# Shaping a nanobody against a bacterial glutaredoxin

Our target was a glutaredoxin family protein from Actinomycetes, or possibly one domain of it. The site brought together both ends of its chain and a largely hydrophobic patch of strand and helix.

Target sequence: MPAALPRIVLVGKPGCHLCEAARATVARVAADTGEEWVEHSILDDQQLHERYWERIPVLLVDGVQVDYWHVDEQRMRAALARGRRL

Starting nanobody: QVQLQESGGGLVQAGDSLRLSCAASGRTSSINAMGWFRQAPGKEREFVAGIYLILGITHYADFVKGRFTISRDNVKNTVYLQMNSLKPEDTAVYYCAALVSDEENGPPVLEVYWGQGTQVTVSS

The predicted pose of the binder on its target:
């Protein structure tokens, strides 16, 4: 696939049980849909920490927050279907 | 509606630096992401760099990582592309793009808006 801004962003941290479950769901859906994803840790970014520390993991699709704590596969797929790749 | 205006292109020598700017106007509060693309003669438009404006999360195409840096000024609704160590292969028209959400009355509708482009020419 050509390089593009990844549509899927997961904000979390190492050692977070909910983040582990969210990663598994995100990875599966990303593979199924052919979309790239990236993860960012609140431990590495103070602005992300201030914004999200109470909500991790947070799933964003195309810059829109879709879920926090638990990632619902159907909501993630719907967000990907609605949005646009930049 | 969002309008994008690129500036800062020009003719430079290999090894030089340039900074491109892209100023957004219109419904700028609805912009989720901005990015830079480029198109050389006879080639397809290709992604260079992008940024999610609220998050500050950046991503770069492999060929430019380390030489180019995208940044933002959310007050001015402007993104920049700092291009260092330019090579003749970087010669292209550089386009700014914005991913805009419309959340009025329902689920967000996402659209991409494009600028007119700015020429960067790198001579050997």
């Amino acid at each position: 696939m050509p390089a593009a801004l990844p549509r899927i962003v997961l904000v979390g941290k190492p050692g977070c049980h909910l983040c582990e479950a969210a990663r598994a769901t995100v990875a599966r859906v990303a593979a199924d849909t052919g979309e790239e994803w990236v993860e960012h840790s609140i431990l590495d970014d103070q602005q992300l920490h201030e914004r999200y520390w109470e909500r991790i993991p947070v799933l964003l699709v195309d810059g829109v927050q879709v879920d926090y704590w638990h990632v619902d596969e159907q909501r993630m797929r719907a967000a990907l279907a609605r949005g646009r790749r930049l | 509606q969002v309008q994008l205006q690129e500036s800062g292109g020009g003719l430079v020598q290999a090894g030089d630096s340039l900074r491109l700017s892209c100023a957004a106007s219109g419904r700028t509060s609805s912009i989720n992401a901005m990015g830079w693309f480029r198109q050389a003669p006879g080639k397809e438009r290709e992604f260079v760099a992008g940024i999610y404006l609220i998050l500050g999360i950046t991503h770069y195409a492999d060929f430019v990582k380390g030489r180019f840096t995208i940044s933002r000024d959310n007050v001015k609704n402007t993104v920049y592309l700092q291009m260092n160590s330019l090579k003749p292969e970087d010669t292209a028209v550089y386009y700014c793009a914005a991913l805009v959400s419309d959340e009025e009355n329902g689920p967000p509708v996402l659209e991409v808006y494009w600028g007119q482009g700015t020429q960067v020419t790198v001579s050997s």

Every structure and outcome here was computed, and none was tested at the bench. Numbering is sequential along each chain, not an antibody scheme.

At the start, the binder's CDR2 lay against target L5, V9, H40, Y52 and L60. CDR1 reached target D62 and G63, while CDR3 covered D62 and the tail from R82 to L86. A script made each trial's substitutions on the best design so far, which we'll call the template.

## Around target D62 and the tail

The first trial, A33I/L110F, gave a predicted gain and became the template. Binder A33 had only grazed target L5 and L86, whereas isoleucine packed against both, plus D62 and G63. Binder F110 kept leucine's contacts with target D62, G83 and R84 and added V64 and R82. Both larger side chains plausibly filled spare room, though they were not tested separately.

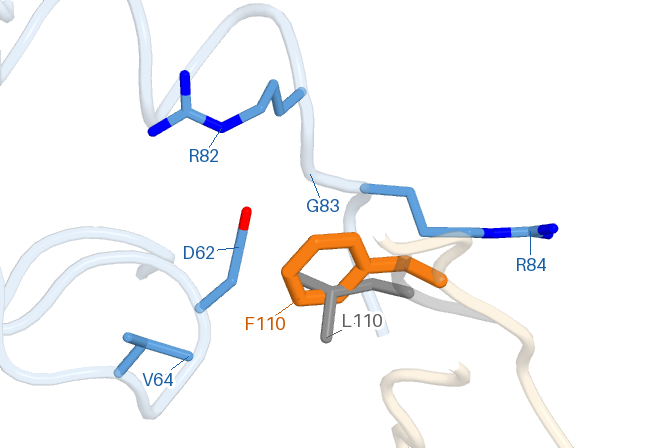
L110F with target D62, V64 and R82 to R84, showing the old side chain in gray, the new in orange and the target in blue. Dashes in these pictures mark polar contacts in a single prediction; a bond that most other predictions lack is treated as absent in the text.

Next came F110L/V112I, a large predicted loss. Binder L110 made backbone hydrogen bonds to target G83 and R85 but gave up V64 and R82, and I112 exchanged target R84 for M1. Binder I33 and F37 also lost target L86. Apparently the new bonds could not repay the lost packing.

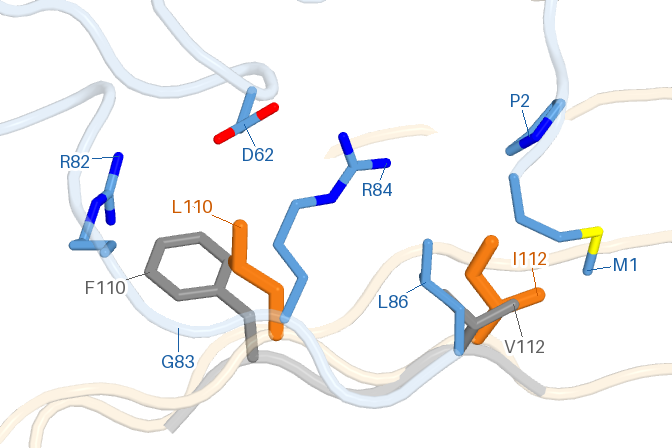
F110L/V112I with target M1, D62, R82, R84 and L86.

A98W/F110L was strongly disfavored by the calculation. The binder could not be placed reliably, so there were no new contacts to read. Binder A98 had only brushed target L86, and tryptophan may not have fitted there, but the ring at 110 was gone too.

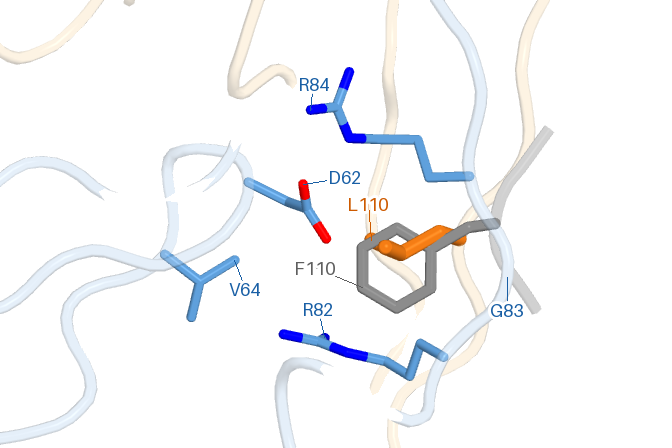
F110L with target D62, V64 and R82 to R84.

With D102Y, predicted affinity was lower. Neither side chain at this CDR3 position touched the target consistently, so the contacts offered no explanation.

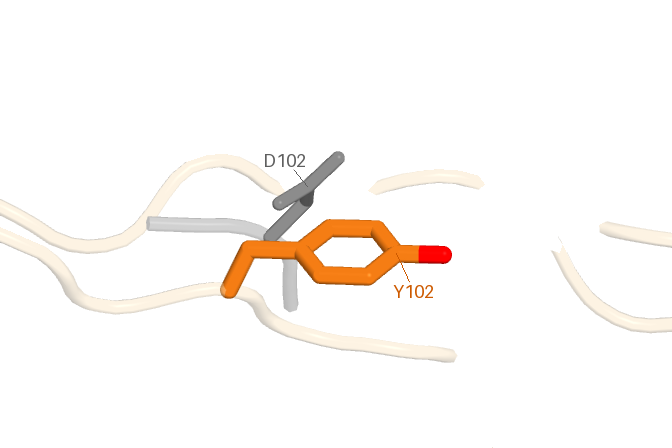
D102Y, with no target residue near enough to draw.

The fifth trial, Y52L/I57L/L99R/F110I, brought a large predicted loss and no dependable model of the complex. In the template, binder Y52 had hydrogen-bonded to the backbone of target P6, which a leucine side chain cannot do. Binder I57 had met target H40 and L48, and L99 had lain against D62, R84 and L86, where a long, charged arginine might fit poorly. With F110 also replaced, no single cause stood out.

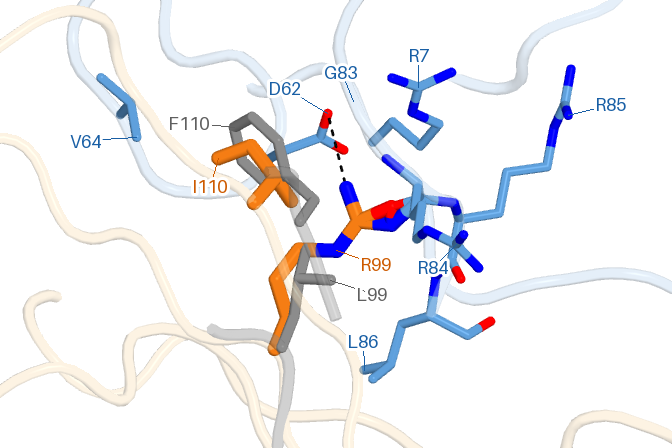
L99R/F110I with target D62, V64, R84 and L86.

I33Q alone was strongly disfavored, leaving the binder's placement uncertain. Isoleucine had sat among target L5, D62, G63 and L86. A polar amide between those leucines would probably shed water without finding enough hydrogen bonds in return.

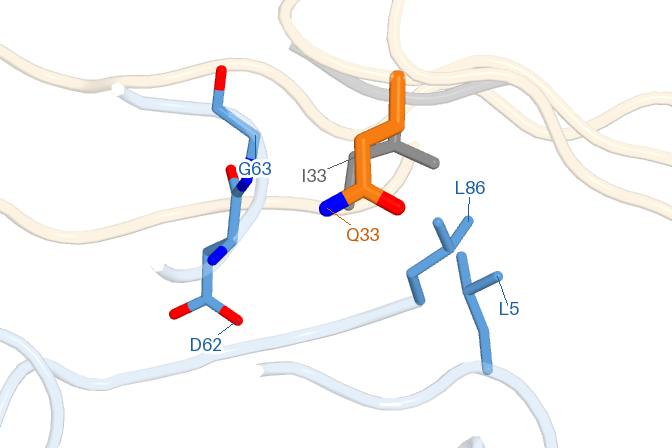
I33Q with target L5, D62, G63 and L86.

## CDR2 and the patch around target L60

I54A was favored by the calculation and joined the template. Binder I54 had rested on target L60, while alanine only skimmed target Y52 and G63. Next door, however, binder L55 gained target V11. Trimming one side chain may have let its neighbor settle deeper.

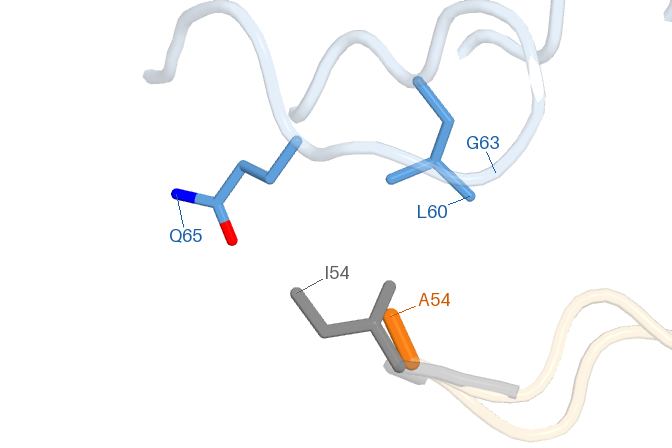
I54A with target L60, G63 and Q65.

Predicted affinity was much lower for L55I/V100A. Binder L55 had contacted target V11, L48 and Y52; isoleucine contacted Y52 and L60. Farther off, binder N32 lost its hydrogen bond to target D62, and CDR3 lost some packing on the tail. Position 100 had no lasting target contact in either form, though valine might have supported the loop's shape.

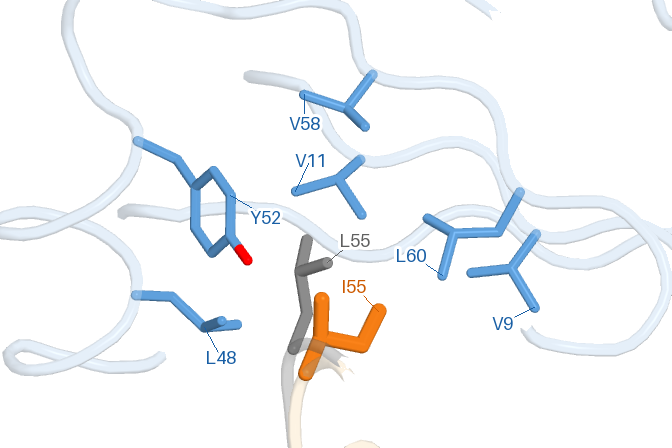
L55I with target V11, L48, Y52 and L60.

## Across the three binding loops

N32Q/G50W/L55I/A97R produced a large predicted loss, with no trustworthy binding geometry. Binder N32 had bonded to the backbone of target D62, and L55 had covered the patch around target L48. The small binder residues G50 and A97 had sat by target L5 and L86, respectively, so crowding by tryptophan or arginine was one possible cause.

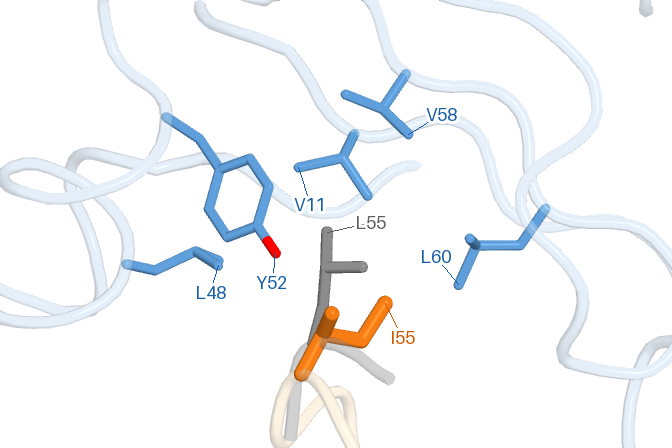
L55I laid onto the template's pose, with target V11, L48, Y52 and L60.

The calculation judged N32D/G50F/A97N/V112S strongly unfavorable, and the complex was poorly defined. This set put a negative charge near target D62, bulk beside L5, and polar groups where binder A97 and V112 had met L86. Any of these could have contributed.

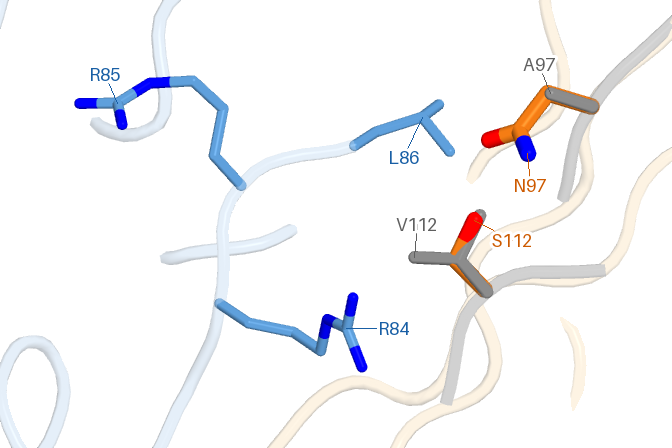
A97N/V112S laid onto the template's pose, with target R84, R85 and L86.

For I57H/H59V/L99Y/F110W, predicted affinity fell sharply, and no convincing arrangement emerged. Binder I57 had covered target V9, V11 and H40, and H59 had covered L5, P6 and V38. Their replacements reshaped that surface, while the larger rings at 99 and 110 may have overfilled the space between target D62 and the tail.

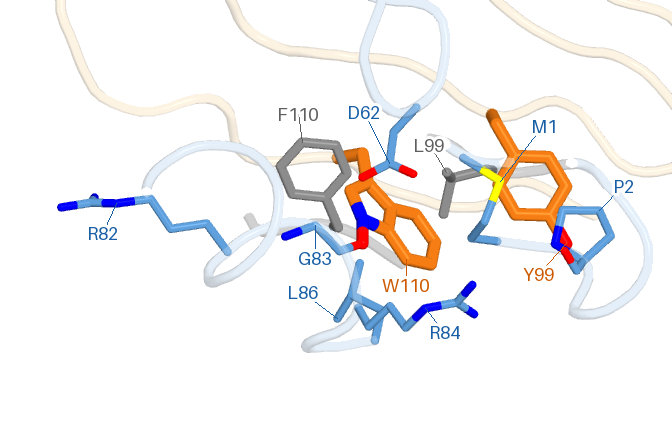
L99Y/F110W with target D62, R82, R84 and L86.

## The rim near target R82

S29D/P108L left predicted affinity about the same, and the template was kept. Binder position 29 made no stable target contact either way, and leucine at 108 leaned on target R82 as proline had. These positions seemed fairly tolerant.

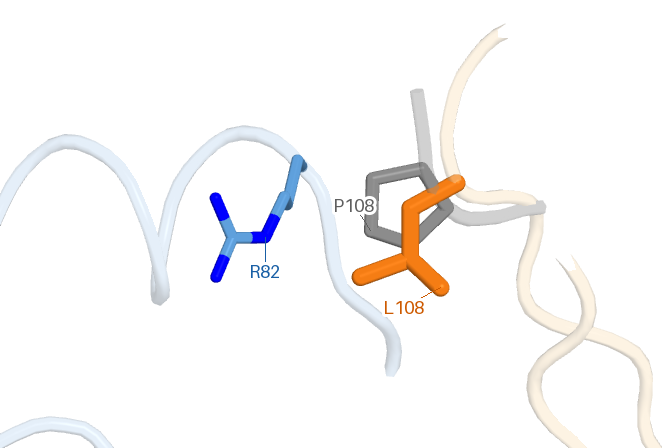
P108L with target R82.

## The CDR2 patch and the target's tail

L55I/G56N was about neutral in the calculation and was not retained. Binder I55 again traded target V11 and L48 for L60 while keeping Y52, and N56 just reached target Q47. This suggested that V100A had driven the loss with L55I/V100A, unless N56 was compensating here.

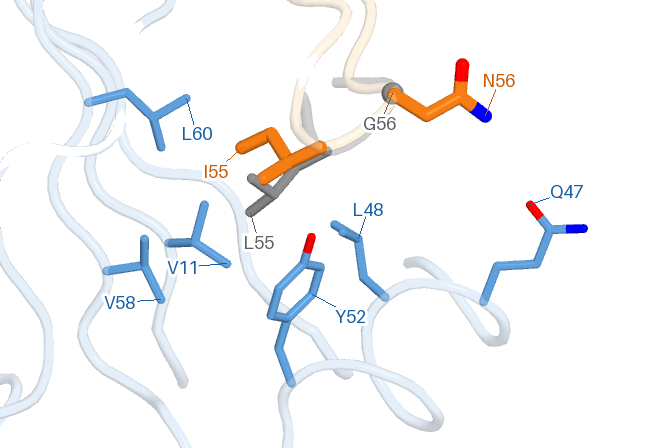
L55I/G56N with target V11, Q47, L48, Y52 and L60.

L55I/G56N/T58A/V112N gave a predicted gain and became the template. This time binder I55 reached target V11, L48, Y52 and L60 together, and the backbone of A54 hydrogen-bonded to target R51. Binder N112 gave up valine's contact with target R84, kept L86 and bonded to the backbone of R85.

Comparison with the preceding trial pointed to T58A, V112N or both. The new amide bond to the tail was an appealing explanation. Yet binder position 58, though it only grazed target H40 before and after, might have altered how CDR2 sat.

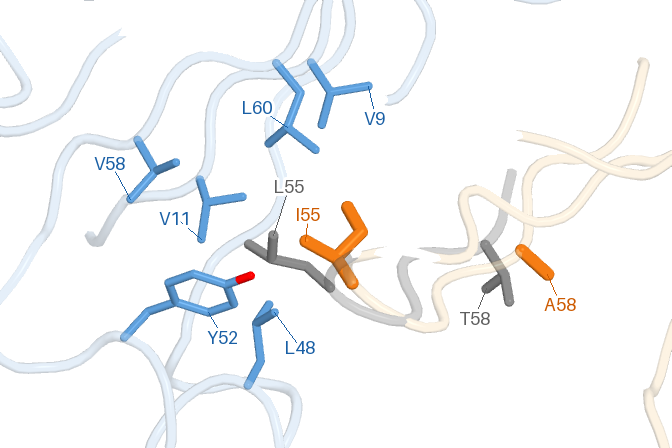
L55I/T58A with target V9, V11, L48, Y52 and L60.

I55W/N112Y was strongly disfavored, and the binder shifted on the target. Binder W55 left target V11 and L48 for V58 and Q65, while Y112 kept target L86 but lost the bond to R85. Binder I33 and F37 came away from L86 as well. The rings probably did not fit the old arrangement, and a new salt bridge from binder E111 to target R85 was not enough to compensate.

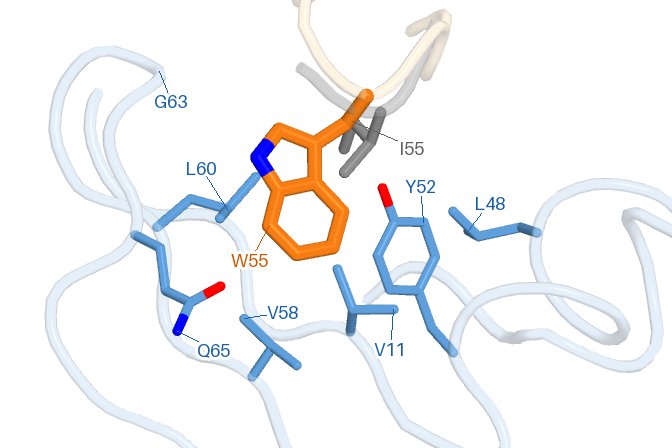
I55W with target V11, L48, Y52, V58, L60 and Q65.

A97G/L99D led to a large predicted loss. Glycine kept little of alanine's contact with target L86. Binder D99 touched target R85 and L86 but no longer D62, perhaps because the carboxylates repelled each other. Binder N32 also lost its hydrogen bond to D62.

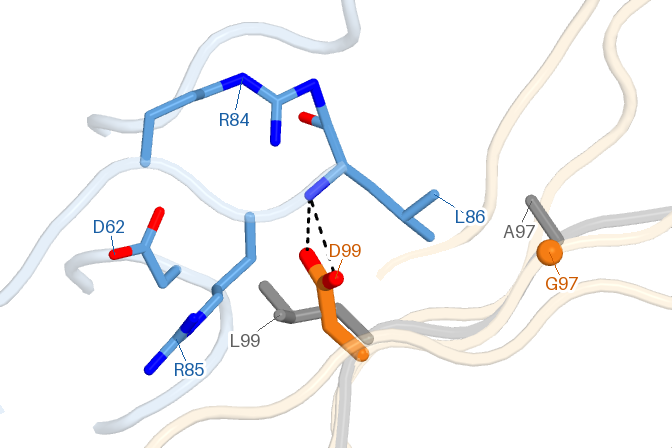
A97G/L99D with target D62, R84, R85 and L86.

## The whole interface

The best design came from trial 14 and carried A33I/I54A/L55I/G56N/T58A/L110F/V112N. Its predicted affinity was much higher than the starting nanobody's, and its interface was modelled with confidence.

Final sequence: QVQLQESGGGLVQAGDSLRLSCAASGRTSSINIMGWFRQAPGKEREFVAGIYLAINIAHYADFVKGRFTISRDNVKNTVYLQMNSLKPEDTAVYYCAALVSDEENGPPVFENYWGQGTQVTVSS

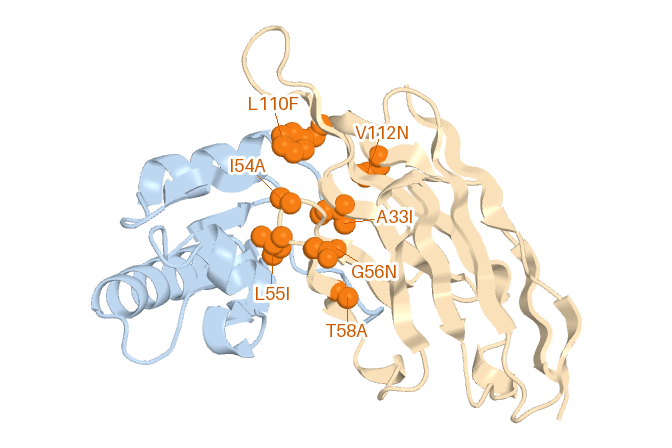
The final complex, with the target pale blue, the binder pale orange and side chains that differ from the start as orange spheres.

So what did this target want? The predictions favored hydrophobic side chains of the right size: binder I33 and L99 against target D62 and L86, and F110 reaching V64 and R82. In CDR2, they favored a small residue at 54 beside an aliphatic one at 55, covering target V11, L48, Y52 and L60.

Around that packing, binder N32, Y52 and N112 offered hydrogen bonds to the target's backbone. Framework F37 and F47, never varied, held the ends of the target's chain.

The predictions disfavored glutamine at binder position 33 and tyrosine at 102. They also went against designs with charge at 99, any tested replacement of F110, or much more bulk at 50, 55, 97, 98 or 112, although those warnings came only from combined substitutions.